Designing a minibinder for the histone chaperone ASF1A

Target, bovine ASF1A: MAKVQVNNVVVLDNPSPFYNPFQFEITFECIEDLSEDLEWKIIYVGSAESEEYDQVLDSVLVGPVPAGRHMFVFQADAPNPGLIPDADAVGVTVVLITCTYRGQEFIRVGYYVNNEYTETELRENPPVKPDFSKLQRNILASNPRVTRFHINWEDNTEKLEDAESSNPNLPSLLSTDALPSASKGWSTSENSLNVMLESHMDCM

Starting binder, 72 residues: SHEELERIYAIAEERAFQVWREYKAENPGKKPLPYMTFLDLRVYLQLIMPSGERRYYLLWLNENGEAEVREQ

Computed backbone of the complex, before any changes:
Amino acid sequence: MAKVQVNNVVVLDNPSPFYNPFQFEITFECIEDLSEDLEWKIIYVGSAESEEYDQVLDSVLVGPVPAGRHMFVFQADAPNPGLIPDADAVGVTVVLITCTYRGQEFIRVGYYVNNEYTETELRENPPVKPDFSKLQRNILASNPRVTRFHINWEDNTEKLEDAESSNPNLPSLLSTDALPSASKGWSTSENSLNVMLESHMDCM
Amino acid sequence: SHEELERIYAIAEERAFQVWREYKAENPGKKPLPYMTFLDLRVYLQLIMPSGERRYYLLWLNENGEAEVREQ
């Protein structure tokens, strides 16, 4: 069973200028002492078309993690605008928060992010080259998409040889009861950002 | 009681946030990340810098219900 459960994520300083750091208040519960640290990442999706445009904005090791309640404020600088395709700078994309234990990702929290010009002239006549200094970033904080993955929580070197855990019974991997979206259960699409972004664009 | 425990942690947590804010003000450019563990009626605070440097604090309530802090 999962030893760590995320209780809450609070999006701070939102909406904000594009260049402001991302700030998240993360509260999690651990049901028993962990032998290793948790690795948390914030990932900005520069373009839905390819993971090559994903930017890891920050990574932090949090620990030690005894049983109990924990909280941290995860802050990361804004993405490098030079690595964002011009066509994807304005409009909707995604920011992800992930947590990994012993190299295994067990949770992924995604938010839609809308970048828009607030000045009427720029909205009506957007420059060919995006002006990031004029963009407002709005994280859609009320609609997180949470994906949980089953991992090996045990610190047991014998398990390195144990392919039996990944045995033919594995159809339960990423079981639909662990996924909030039917498309994730059907497609087994690793909770793709593309699915998330395509859904959001439909509502415009 | 559960309610009393939450009150103790909330007071100690607020003091821990003050430690974080004061450290940021006194050390512009360090960009400390606060990490708190709530355990045994105490708040264990780490300030984690991007460099990997960490500062450690213990926070608790004294008999008057006031939060105290000690750097470890």

The site centres on the target strand from R69 to V73 and the neighbouring stretch from V60 to P66. The binder's first strand pairs with it through backbone hydrogen bonds from P34, M36 and F38 to target V73, M71 and R69, while the binder's helix adds side-chain contacts. All structures and changes in binding here are computed predictions, not measurements.

Each round makes substitutions in the working design, the best binder so far. Residues belong to the binder unless marked as the target's.

1. Q: What do P34→I, Y35→F and L39→I do in the first strand? A: They are predicted to be tolerated, and the starting design stays. I34 keeps the backbone bond to target V73. Lacking a hydroxyl, F35 loses hydrogen bonds to target P64 and H70, but still packs against target V62, H70 and F72 and adds F28, which may compensate. I39 loses contact with target P66.

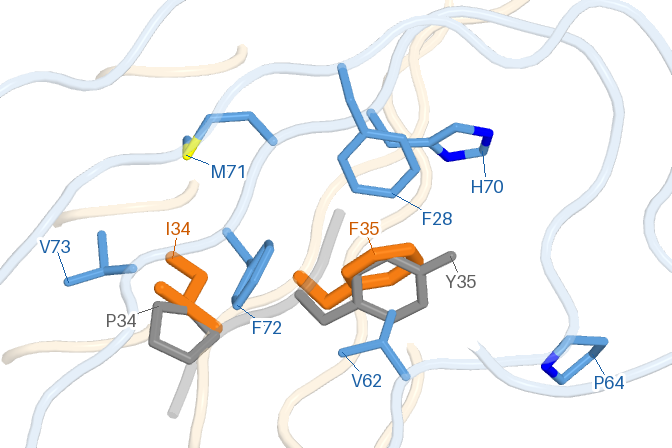
Y35→F and P34→I near target V62, H70, F72 and V73, with old side chains gray, new ones orange and target residues blue. Only one of the repeated predictions is pictured each time, with dashes for its possible hydrogen bonds; the text counts only contacts that most of the models share.

2. Q: How do E13→R in the helix and Y56→R in the third strand fare? A: The pair is predicted to boost binding greatly and is carried forward. E13 only grazed target M71, whereas R13 forms a salt bridge with target E25. R56, like the tyrosine before it, makes no lasting contact, so the new charge pair is the likelier cause, though it is not tested alone.

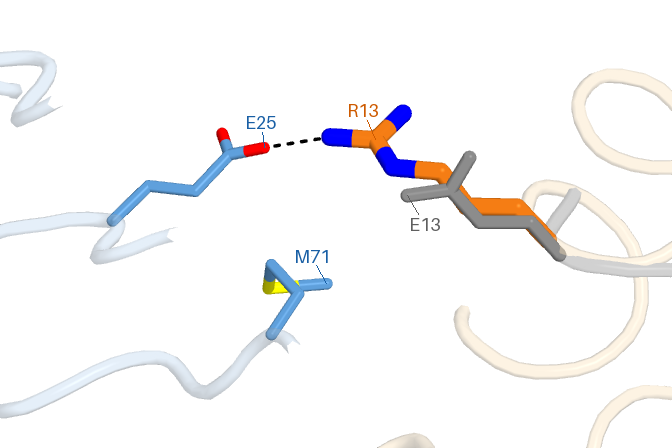
E13→R with target E25 and M71.

3. Q: What follows from E6→Q, F38→Q and R54→T? A: Binding is predicted to diminish sharply, so the set is dropped. Q6 gives up the salt bridge to target R69 and touches target M201 instead. Q38 hydrogen-bonds to target R69 but loses the backbone pairing and the ring's packing across target R69 to M71. T54 loses a bond to the backbone of target G63. Any of these losses could contribute.

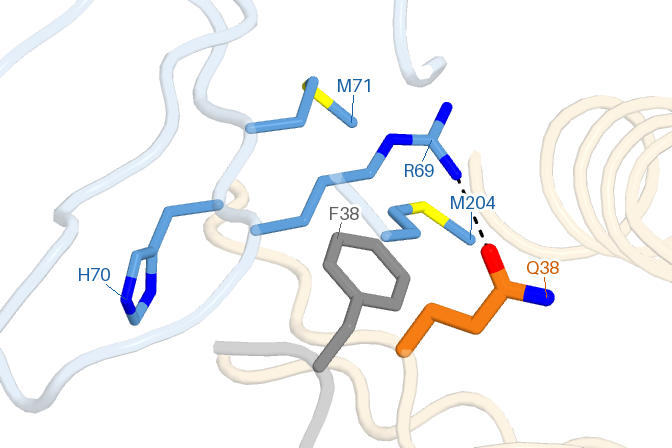
F38→Q with target R69, H70 and M71.

4. Q: What about Q18→E in the helix, K30→V in a loop and R70→E in the fourth strand? A: Together they are predicted to be highly advantageous, and they join the working design. None of these positions holds a target contact before or after, so contacts do not explain the gain.

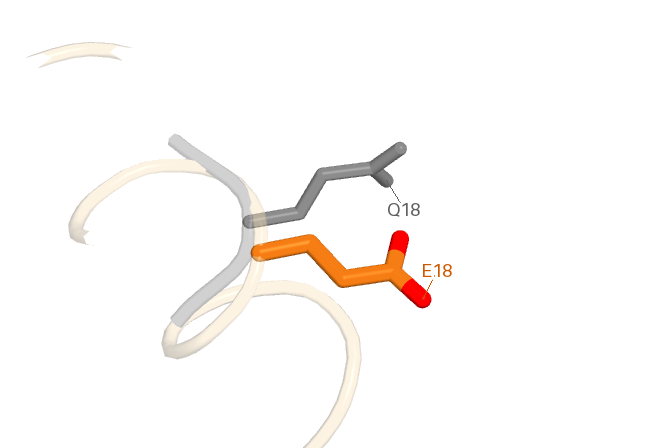
Q18→E, with no target residue near enough to draw.

5. Q: Do S1→G, A12→L and V30→K change anything? A: Predicted binding stays about level, and they are not kept. Neither the old nor the new residues engage the target steadily. Restoring K30 at no net cost hints that valine is not essential to the previous gain.

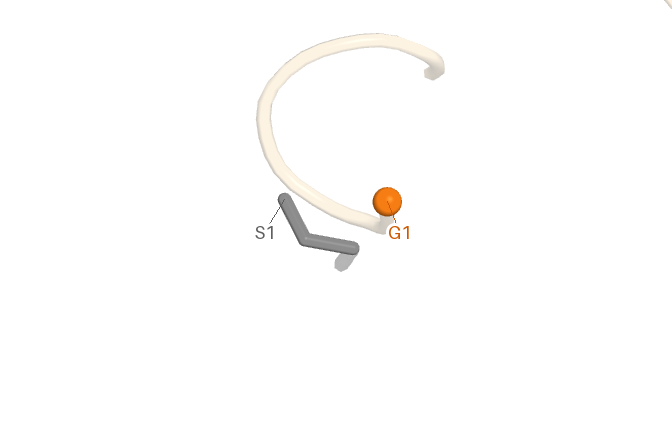
S1→G, with no target residue within drawing range.

6. Q: How does the binder respond to K31→T, P34→V and M36→S? A: The combination is predicted to be severely damaging and is discarded. Loop residue 31 trades a salt bridge with target D77 for packing against target Q75. V34 and S36 retain their backbone bonds, but serine offers target M71 much less nonpolar surface, and F17 and W20 lose contact with target M71 and V73, respectively. Strand pairing alone seems insufficient.

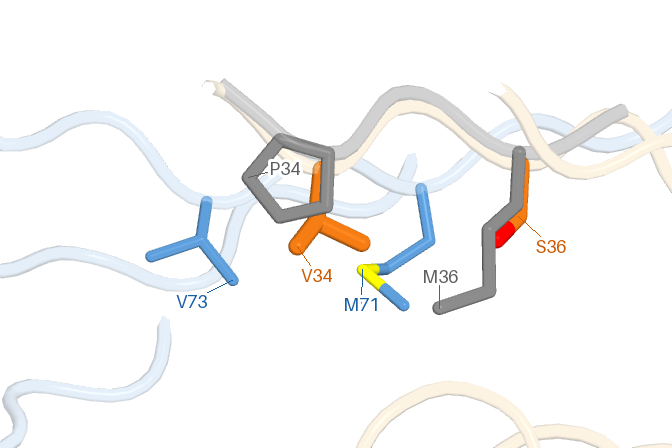
P34→V and M36→S with target M71 and V73.

7. Q: What comes of F17→N, F38→W and L39→F? A: They are predicted to diminish binding greatly, and the working design stands. No reliable bound arrangement emerges, so the new contacts are unknown. F17 and F38 both covered target M71; plausibly, polar asparagine removes needed cover or the bulkier rings crowd the strand.

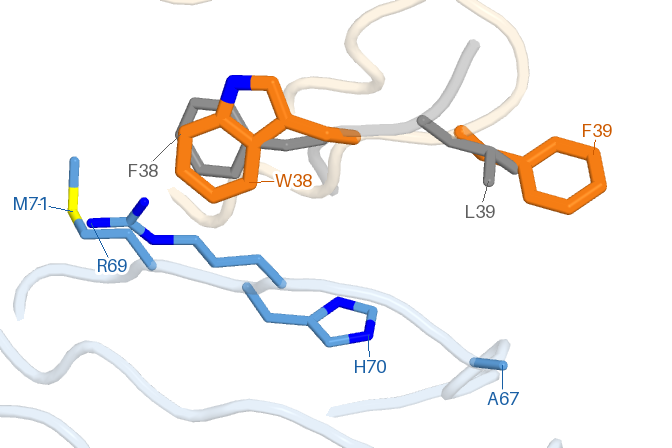
F38→W and L39→F with target A67, R69, H70 and M71.

8. Q: Where do P34→W and Q46→N lead? A: This pair is predicted to be very damaging and is left behind. The binder cannot be placed with confidence. Tryptophan may be too large where proline met target V73, and the shorter asparagine may miss the backbone of target G63, which Q46 reached from the second strand.

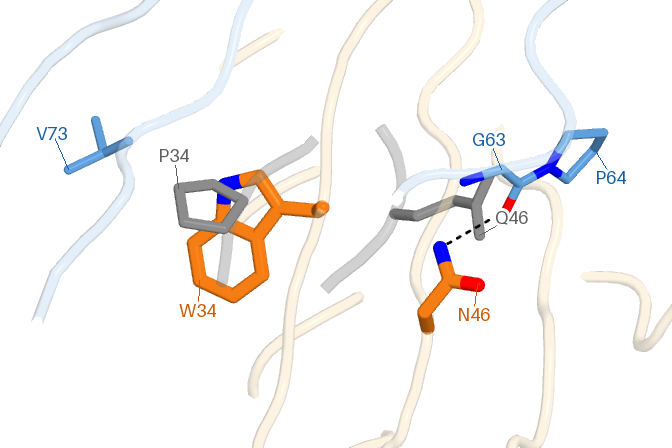
P34→W and Q46→N with target G63, P64 and V73.

9. Q: What is the effect of Y9→R and K31→Y? A: Predicted binding diminishes steeply, and neither is kept. Y9 only brushed target R69, while R9 sets a positive charge beside it. Y31 scarcely reaches target Q75 and forfeits the salt bridge to target D77. Repulsion and the lost charge pair, also missing in round 6, may both matter.

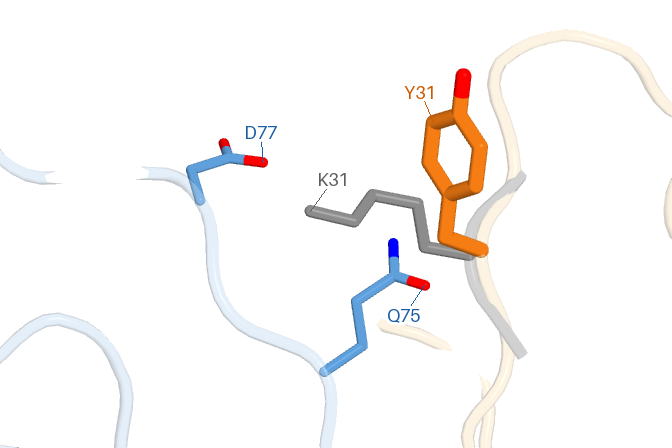
K31→Y with target Q75 and D77.

10. Q: How do L33→T, Y35→F and M36→Y fare in the first strand? A: They are predicted to be strongly damaging and are set aside. T33 still meets target V60 and F72, but with a smaller, more polar side chain. Y36 keeps its backbone bond and adds contact with target F72, while E6 loses its bridge to target R69. F35 again lacks the hydroxyl's bonds, but its tolerance in round 1 points toward the other two substitutions or the combination.

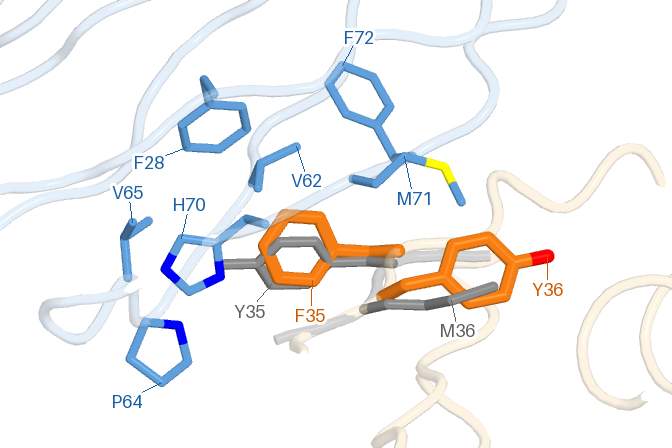
Y35→F and M36→Y with target V62, P64, H70, M71 and F72.

11. Q: What happens with H2→R, L5→R and A67→V? A: The trio is predicted to be tolerated, leaving the working design unchanged. Both helix positions, previously free of steady contacts, form salt bridges with target E190, outside the main site. However, R5 lies near target R69 and E6 near target E190, so repulsion may offset attraction. V67 stays off the interface.

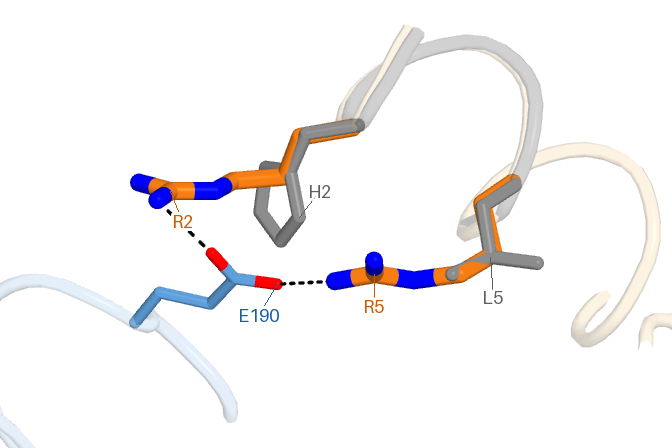
H2→R and L5→R with target E190.

12. Q: And H2→R combined with L39→G and L41→N? A: A slight boost in binding is predicted, and all three are adopted. R2 now sits near the like-charged target R69, G39 loses a marginal touch on target A67, and loop position 41 remains out of contact. R13 gains packing against target M71, which may help, but the substituted residues offer no clear explanation.

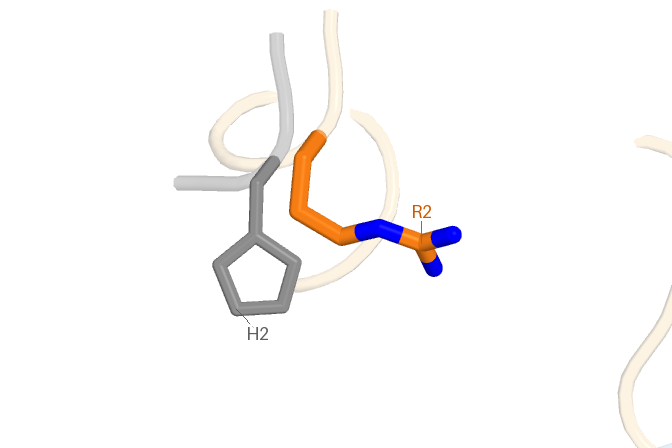
H2→R, with no target residue close enough to show.

13. Q: What do L5→E, F17→W and W20→Y do in the helix? A: They are predicted to diminish binding and are not retained. W17 keeps contact with target M71 and V73 and extends to target E25, perhaps displacing R13, whose salt bridge disappears. Y20 loses the tryptophan's contact with target V73. Position 5 has no steady contact either way.

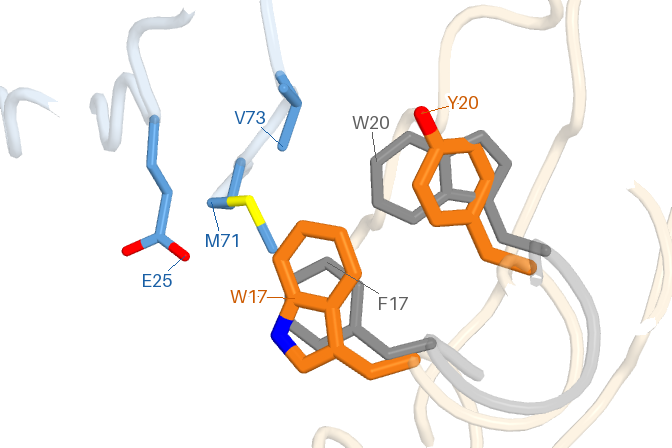
F17→W and W20→Y with target E25, M71 and V73.

14. Q: How do F17→Y, P34→M and T37→Q compare? A: They are predicted to be tolerated, without replacing the working design. Y17 exchanges packing on target M71 for a hydrogen bond to target E25, while M34 reaches target M71 and preserves the strand pairing. Q37 loses a hydrogen bond to target H70 but touches target P66, and L33 loses its packing. The trades appear to balance.

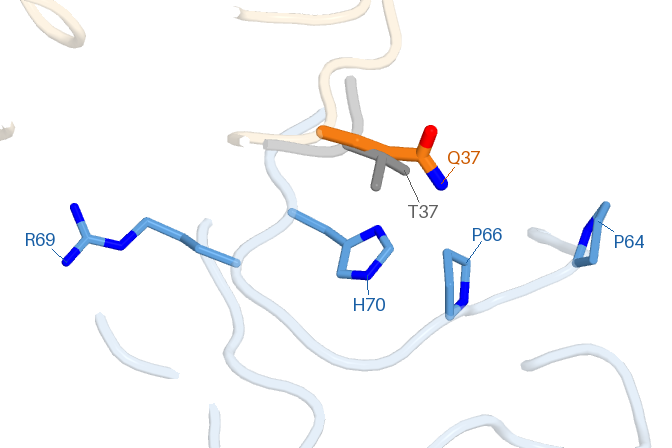
T37→Q with target P64, P66, R69 and H70.

15. Q: What results from Y9→W and P34→K? A: Binding is predicted to diminish greatly, so both are dropped. The complex is too uncertain to read contacts from. Lysine may suit the nonpolar target V73 poorly, or tryptophan may crowd target R69, which Y9 just grazed.

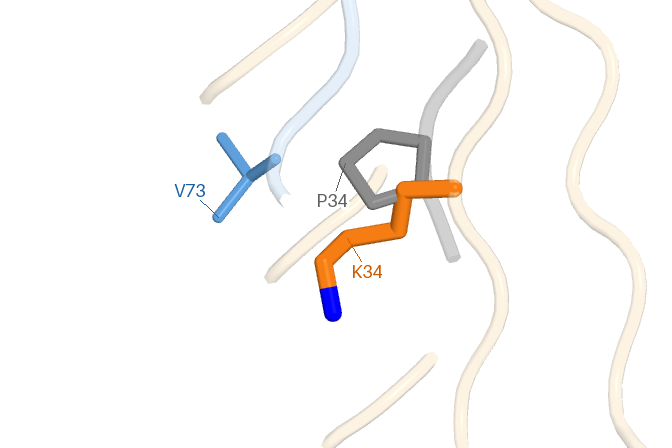
P34→K with target V73.

16. Q: What about Y35→Q, Q46→I and I48→F? A: The set is predicted to be highly damaging and is not adopted. No dependable placement is found. Glutamine cannot reproduce the broad ring packing of Y35 between target V62, H70 and F72, a plausible cause. Positions 46 and 48 only skimmed the surface around target G63, but their substitutions may also contribute.

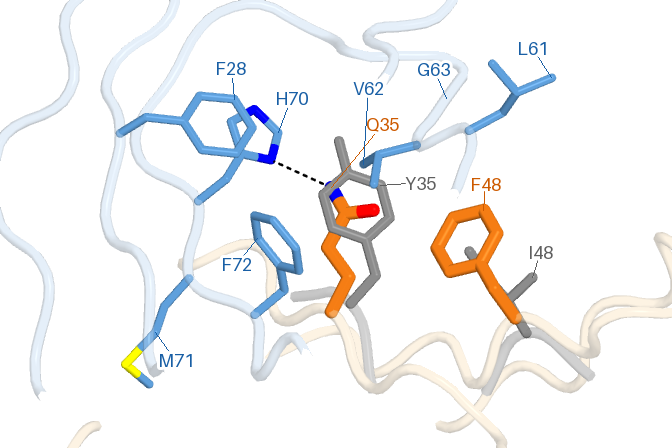
Y35→Q and I48→F with target L61, V62, G63, H70 and F72.

The best design overall comes from round 12 and is predicted to bind far better than the start. It carries H2→R, E13→R, Q18→E, K30→V, L39→G, L41→N, Y56→R and R70→E.

Final binder: SREELERIYAIARERAFEVWREYKAENPGVKPLPYMTFGDNRVYLQLIMPSGERRRYLLWLNENGEAEVEEQ

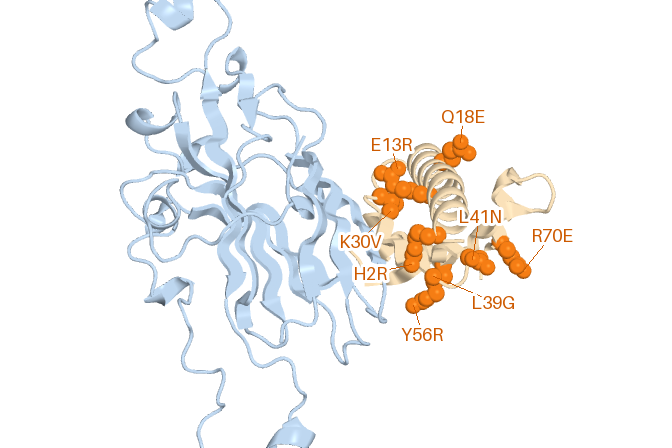
The final complex, with the target pale blue, the binder pale orange and side chains that differ from the start as orange spheres.

The predictions favor a binder strand paired with target R69 to V73 through positions 34, 36 and 38. They favor aromatic rings at 35 and 38, nonpolar L33 and M36, and helix residues F17 and W20 covering target M71 and V73. Around this core they favor complementary charges: E6 for target R69, R13 for target E25 and K31 for target D77. Isoleucine or methionine at 34, phenylalanine at 35 and tyrosine at 17 appear acceptable.

The predictions argue against polar amides replacing the rings at 17, 35 or 38, tryptophan or lysine at 34, and loss of those three salt bridges. Because every round combines substitutions, these preferences remain inferences, and positions away from the interface can matter too.